The starting design is a nanobody (VHH) that sits against a LuxR family two component transcriptional regulator from Hydrotalea, using all three CDR loops and a little framework.

Target: MQTFLLADDHPILRKGIRNILENTGKYKILAEFNNGKALIDFIISKNQFPDFVLLDLKMPILNGYETSEILLKKYPTIKIIIFSMFIDLKEINYLLKLGISGFIQKNLEPEELLENIEKIHQNQKILCINGMNEVNKFINKSYNFSEREKELLRYCASELTYKEIADKMGISPKTVDKYREDLFKKLSVHSRVGLALYALQVGLFMF

Starting design: DVQLVESGGGLVQPGGSLRLSCAASESNLGAYPVAWYRQGPGEQRELVAVIRNPISIKYADSVKGRFTISRDNAKNMVYLLMSNLRPEDTAVYYCNRGQNSPWGQGTQVTVSS

Every structure and binding change here comes from a computed prediction of the interface, not a measurement. Numbering is sequential along each chain, not by an antibody scheme, and mutations always refer to the binder.

In CDR1, the backbones of Gly30 and Ala31 hydrogen-bond to target Asn123 and Lys79 respectively, Tyr32 rests on target His121, and Pro33 lies against target Thr77 and Lys79. Binder Leu47 and Val50 cover target Pro76, while Arg52 bonds to that proline's backbone and leans on target Gly99. Binder Ile55 meets target Ile126 and Gly203. In CDR3, Gln99 and Asn100 gather at target Phe49. This design is the first template, the running best against which a mutant is compared.

N28T/G30N/A31L alters CDR1, where Asn28 grazes target Gln122 and the other two residues bond through their backbones. The predicted effect on target engagement is negligible, and the template stays. Both backbone bonds survive, Thr28 has no stable contact, Leu31 rests on target Gln122, and the backbone of binder Gly98 gains a bond to target Thr77. Positions 30 and 31 probably tolerate these changes because their bonds need no particular side chain.

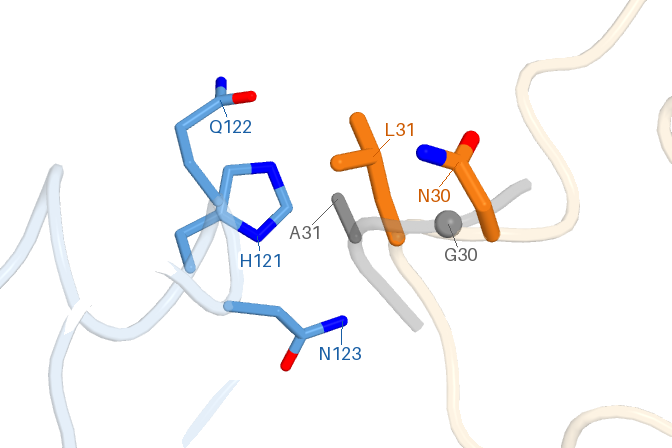
A31L and G30N by target His121, Gln122 and Asn123, with old side chains gray, new ones orange and target residues blue. The close-ups each come from a single predicted structure, whose polar contacts are dashed; the text goes by what most predictions agree on, which may be fewer bonds.

V34I/N53D/S56D changes light contacts: Val34 with target Thr77, Asn53 with target Ile100, Asn123 and Ile126, and Ser56 with target Leu96 and Gly99. The mutant is predicted to be a major setback and is dropped. It has no reliable placement on the target. Two carboxylates may be costly beside this partly nonpolar surface.

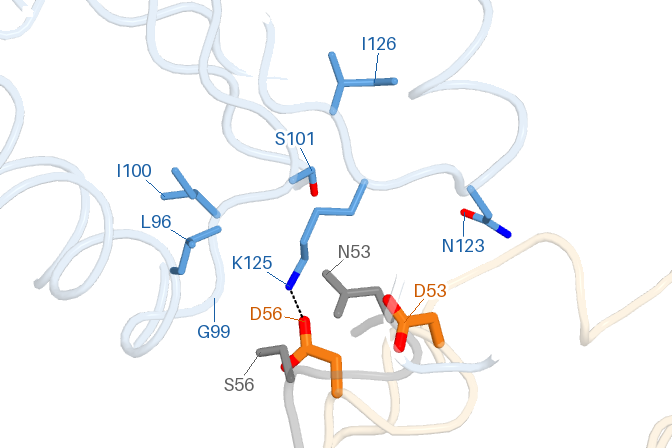
N53D and S56D near target Leu96, Gly99, Ile100, Asn123 and Ile126.

N53V/Q99S replaces the lightly engaged Asn53 along with Gln99, which lies against target Phe49 and Tyr75. With it, the binder is expected to bind far less tightly. No dependable complex emerges. Serine may be too short to reach the aromatic rings, though the branched valine could also be responsible.

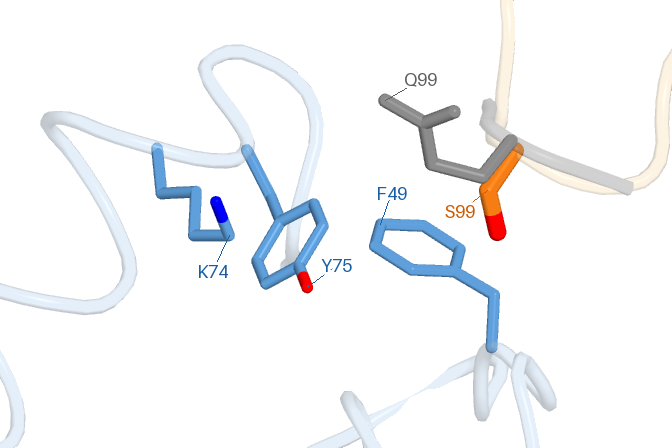
Q99S, overlaid on the template pose, near target Phe49, Lys74 and Tyr75.

R52L/N53W replaces the arginine bonded to the backbone of target Pro76, and its neighbour near target Asn123. The computed binding call is a large loss, with the docking left uncertain. Leucine's side chain cannot donate a hydrogen bond, and tryptophan may crowd the adjacent surface.

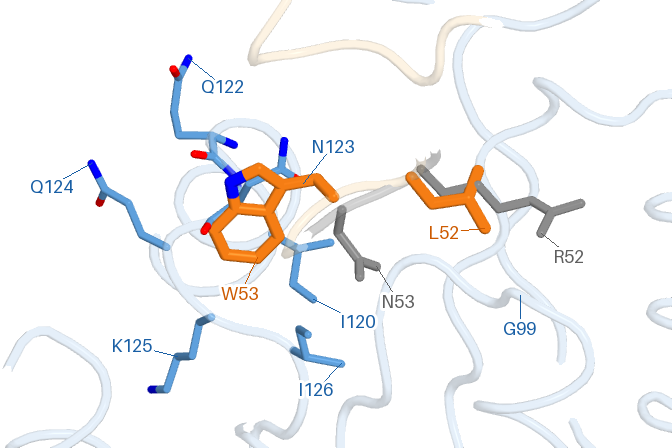
R52L and N53W, overlaid on the template pose, near target Gly99, Asn123 and Ile126.

R52H/Q99F changes the contacts at target Pro76 and Gly99 and at target Phe49 and Tyr75. Predicted engagement is sharply reduced relative to the template, and the binder finds no settled position. Phenylalanine looks a reasonable partner for aromatic residues, but histidine probably lacks arginine's reach.

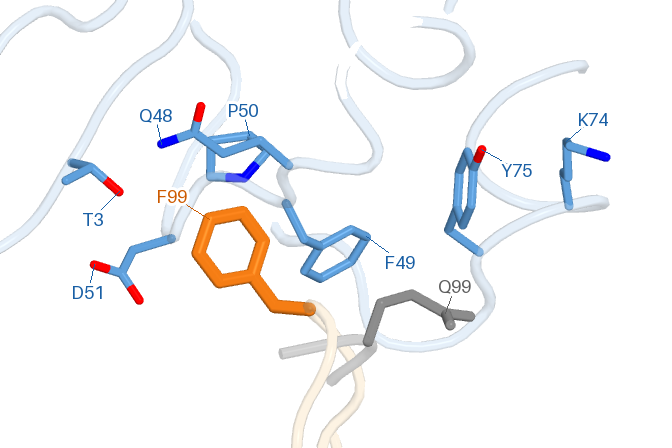
Q99F, overlaid on the template pose, near target Phe49, Asp51 and Tyr75.

R52K/G98R keeps a positive charge facing target Pro76 and adds another at Gly98, which brushes target Thr77. The prediction is a severe setback, with no trustworthy geometry. Lysine's amine may not reproduce the spread of hydrogen bond donors on arginine, or the binder may lack room for Arg98.

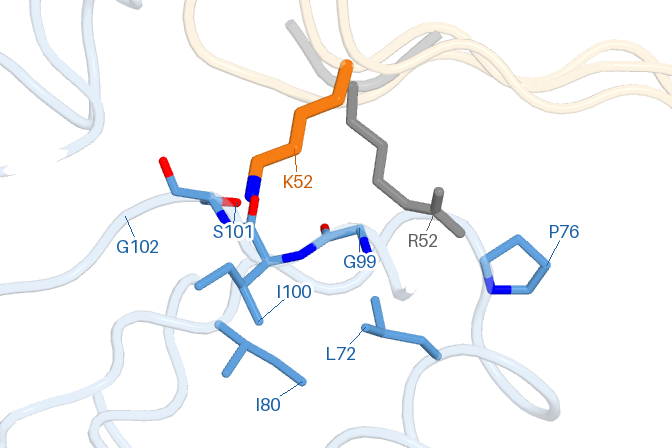
R52K, overlaid on the template pose, near target Leu72, Pro76 and Gly99.

N28I/V50F/R52G alters a faint contact with target Gln122 and two residues that meet target Pro76. With these mutations, modelled binding is much weaker and the placement is unresolved. Glycine removes the arginine side chain entirely, and a larger hydrophobe at position 50 is unlikely to replace its polar interaction.

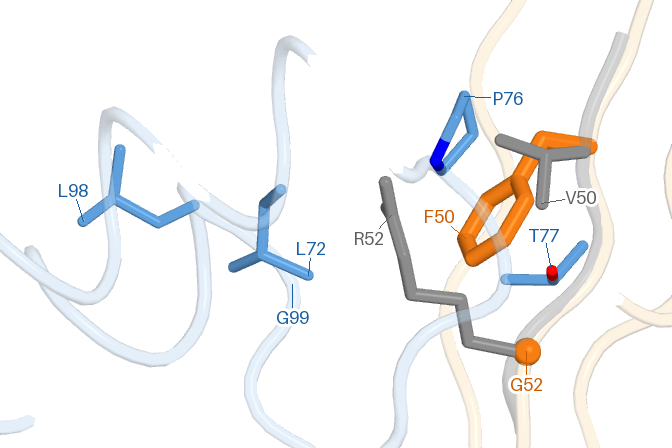
R52G and V50F, overlaid on the template pose, near target Leu72, Pro76 and Thr77.

G30L/R97L puts leucines at Gly30, backbone-bonded to target Asn123, and Arg97, which skims target Thr77. The predicted call is a heavy loss, without a credible complex. The old contacts do little to explain this, although either residue might help shape its own loop.

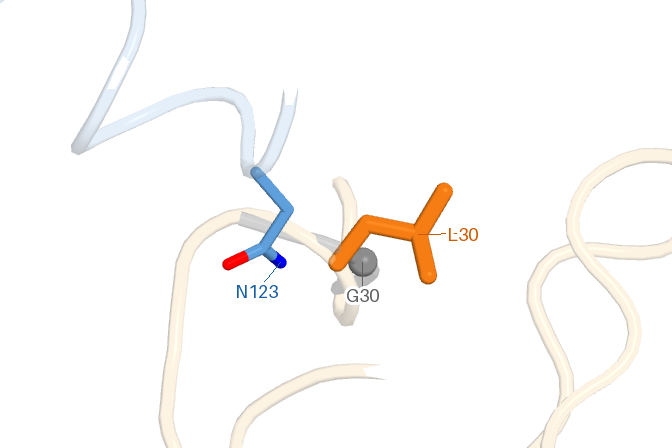
G30L, overlaid on the template pose, beside target Asn123.

P33Q/R52T/I55H changes the proline against target Thr77 and Lys79, the arginine at target Pro76, and the isoleucine on target Ile126 and Gly203. Computed engagement falls far below the template's. New contacts cannot be assigned. Losing Arg52 could be enough to account for the fall, so this says little about glutamine at position 33.

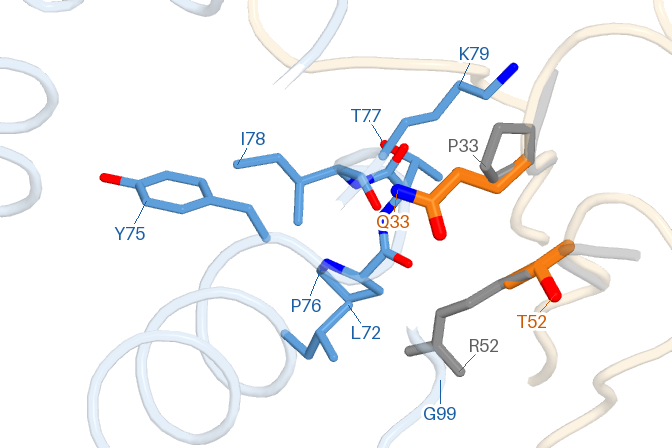
P33Q and R52T, overlaid on the template pose, near target Pro76, Thr77, Ile78 and Lys79.

G30F/S56Y/N100L replaces Gly30 at target Asn123, Ser56 near target Leu96, and Asn100, which touches target Phe49 and bonds to its backbone. A large setback is predicted, and the binder's orientation is uncertain. Leucine gives up the amide's hydrogen bonding, and the aromatic rings may not fit where small residues sit.

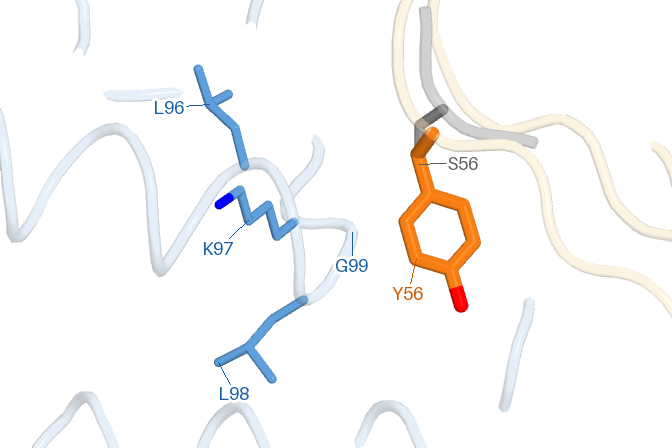
S56Y beside target Leu96, Lys97, Leu98 and Gly99.

V34I/K58E involves Val34, marginally in touch with target Thr77, and Lys58, which has no consistent partner. With this pair, the binder is predicted to hold the target far less tightly. There is no reliable complex, and the contacts offer no explanation. V34I is shared with an earlier losing mutant, so it may disturb the nanobody's own packing.

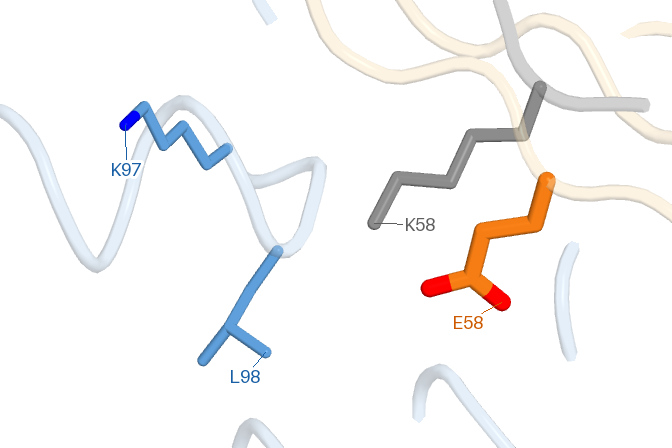
K58E near target Lys97 and Leu98.

P54F/G98Y places aromatics at Pro54, which has no stable target contact, and Gly98, at the edge of target Thr77. The modelled call is a large loss, with no well-defined docking. Proline restricts a backbone and glycine permits unusual turns, so replacing them may reshape CDR2 or CDR3.

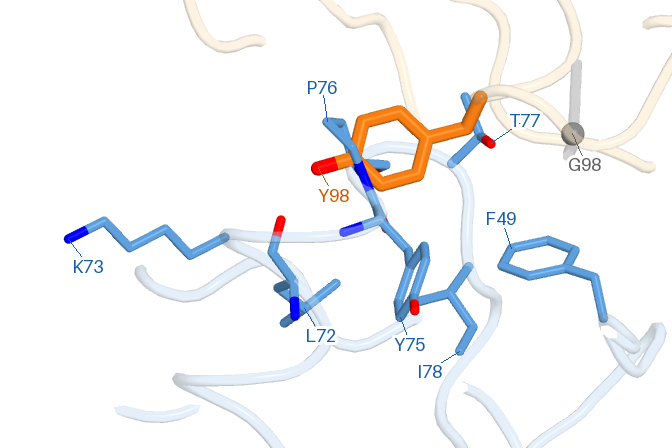
G98Y, overlaid on the template pose, near target Tyr75, Pro76 and Thr77.

A31W/R52K changes the alanine bonded to target Lys79 and the arginine bonded to target Pro76. The predicted effect on engagement is a steep reduction, and the placement is doubtful. Lysine has now fared badly alongside two different mutations, suggesting that charge alone is insufficient at position 52.

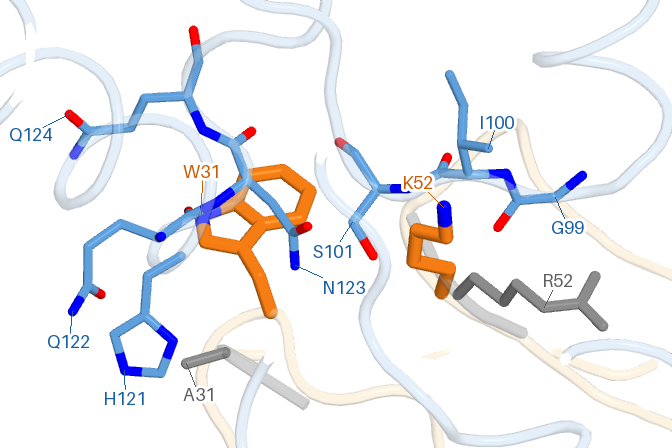
A31W and R52K, overlaid on the template pose, near target Gly99, His121 and Gln122.

G30D/R52S alters the residues bonded to target Asn123 and Pro76. This is computed to be a serious setback, leaving the starting design as template. No convincing arrangement appears. Serine probably cannot span the distance that arginine covers, and the aspartate's share is unknown.

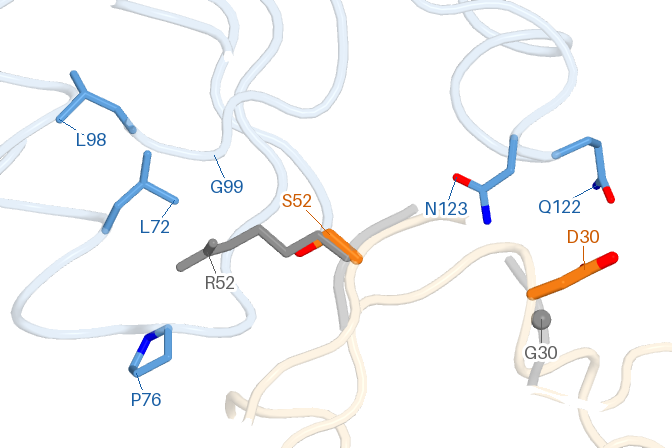
R52S and G30D, overlaid on the template pose, near target Pro76, Gly99 and Asn123.

P33N/I57R replaces Pro33, which lies on target Thr77 and Lys79, and Ile57, which has no lasting contact. With it, the binder is predicted to bind far more tightly, and the mutant becomes the template. Asn33 stays against target Thr77 and hydrogen-bonds to the backbones of target Thr77 and Ile78. Arg57 finds no steady partner, while binder Ile55 gains contact with target Lys97. The likeliest reason for the gain is that an amide satisfies backbone groups that proline cannot, though the two mutations are not tested apart.

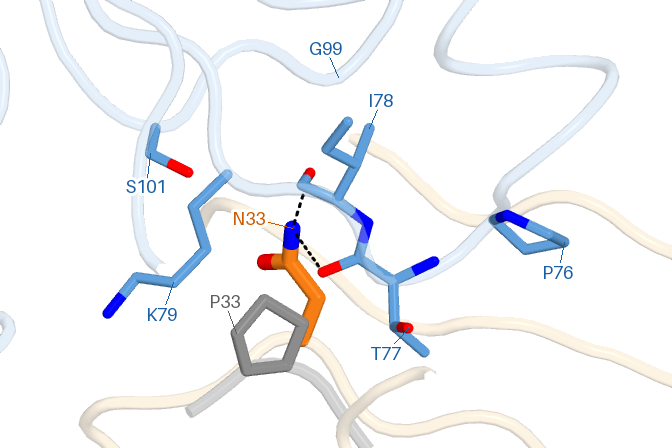
P33N beside target Pro76, Thr77, Ile78 and Lys79.

G30L/S56Y/R97Q is made on this new template, where Gly30 bonds to target Asn123, Ser56 now bonds to the backbone of target Lys97, and Arg97 grazes target Thr77. The predicted call is a large loss, with no secure pose. Tyrosine may not fit where serine approaches the target backbone, but both G30L and S56Y have appeared in losing mutants, so the cause stays open.

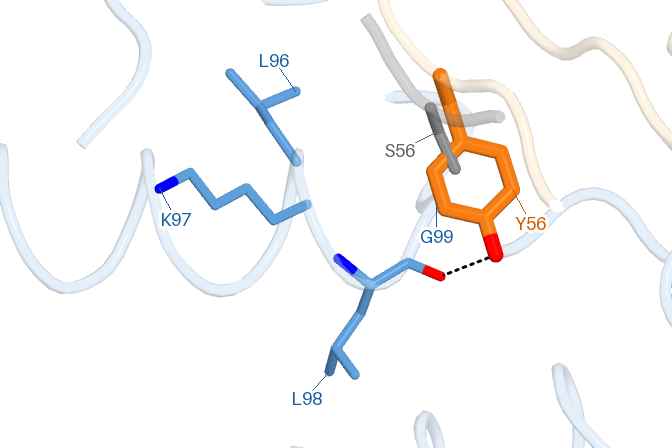
S56Y near target Leu96, Lys97, Leu98 and Gly99.

A31V/K58D/S101Q changes Ala31, which bonds to target Lys79 and now touches target Gln122; Lys58, now faintly touching target Lys97 and Leu98; and Ser101, which has no regular partner. Predicted engagement improves, and all three mutations enter the template. Val31 keeps the backbone bond and rests on both His121 and Gln122 of the target. Asp58 and Gln101 make no stable contacts. Binder Gln99 leaves target Phe49 and Tyr75, and Asn100 loses its bond to target Phe49. Valine's added packing may outweigh these losses, although the charge reversal or Gln101 could contribute.

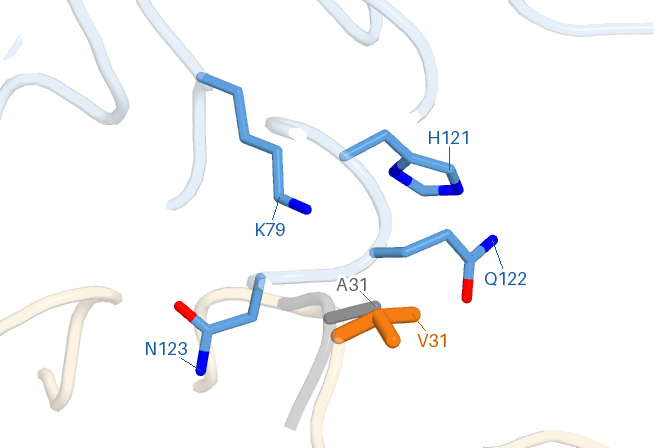
A31V beside target Lys79, His121, Gln122 and Asn123.

Y32W/R52L/S56T replaces Tyr32, now only brushing target Lys79 and His121; Arg52, now bonded to the backbones of target Leu72, Pro76 and Leu98; and Ser56, bonded to the backbone of target Lys97. The mutant is predicted to be a major setback, and the template stays. The complex cannot be placed reliably, plausibly because leucine can make none of the arginine's side-chain hydrogen bonds.

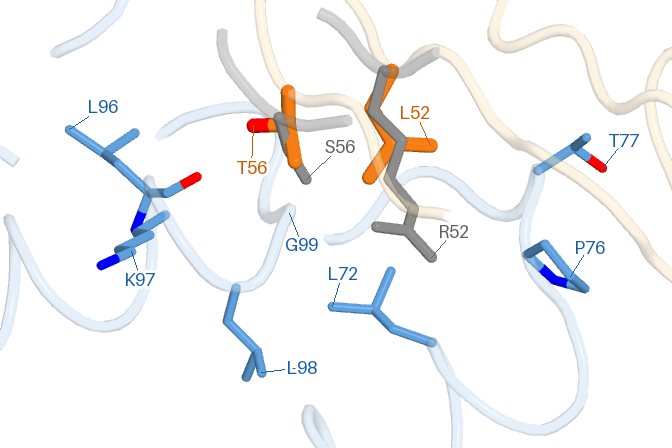
R52L and S56T, overlaid on the template pose, near target Leu72, Pro76, Lys97 and Leu98.

The best design overall carries A31V/P33N/I57R/K58D/S101Q. It has a confidently modelled interface and is predicted to bind far better than the start.

Final design: DVQLVESGGGLVQPGGSLRLSCAASESNLGVYNVAWYRQGPGEQRELVAVIRNPISRDYADSVKGRFTISRDNAKNMVYLLMSNLRPEDTAVYYCNRGQNQPWGQGTQVTVSS

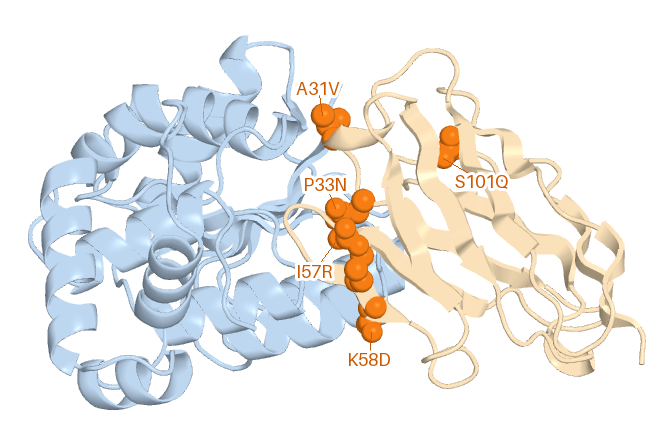
The whole final complex, with the target pale blue, the binder pale orange and side chains that differ from the start as orange spheres.

Against this target, the predictions favor side chains that hydrogen-bond to exposed backbone. Binder Asn33 offers a short amide to target Thr77 and Ile78, Arg52 reaches target Leu72, Pro76 and Leu98, and the small, polar Ser56 meets target Lys97. Every mutant lacking Arg52 fares far worse, even with lysine there, although each also carries other mutations.

Around these bonds, the predictions favor mostly compact, nonpolar packing: Val31 on target His121 and Gln122, with its backbone bonded to target Lys79; Leu47 and Val50 on target Pro76; Pro54 on target Leu96, Ser101 and Ile126; and Ile55 on target Phe205 and Phe207. Binder Asn53 and Gln99 lay polar side chains against target Asn123 and Asp51 respectively, while the original CDR3 hold on target Phe49 seems dispensable.

The predictions argue most strongly against replacing Arg52. More tentatively, since the mutations come in groups, they disfavor large hydrophobes at binder position 30, bulky residues at 56 or 98, and changes to Val34, Asn53 or Arg97, whose light contacts in the starting design are no assurance that they are free to vary.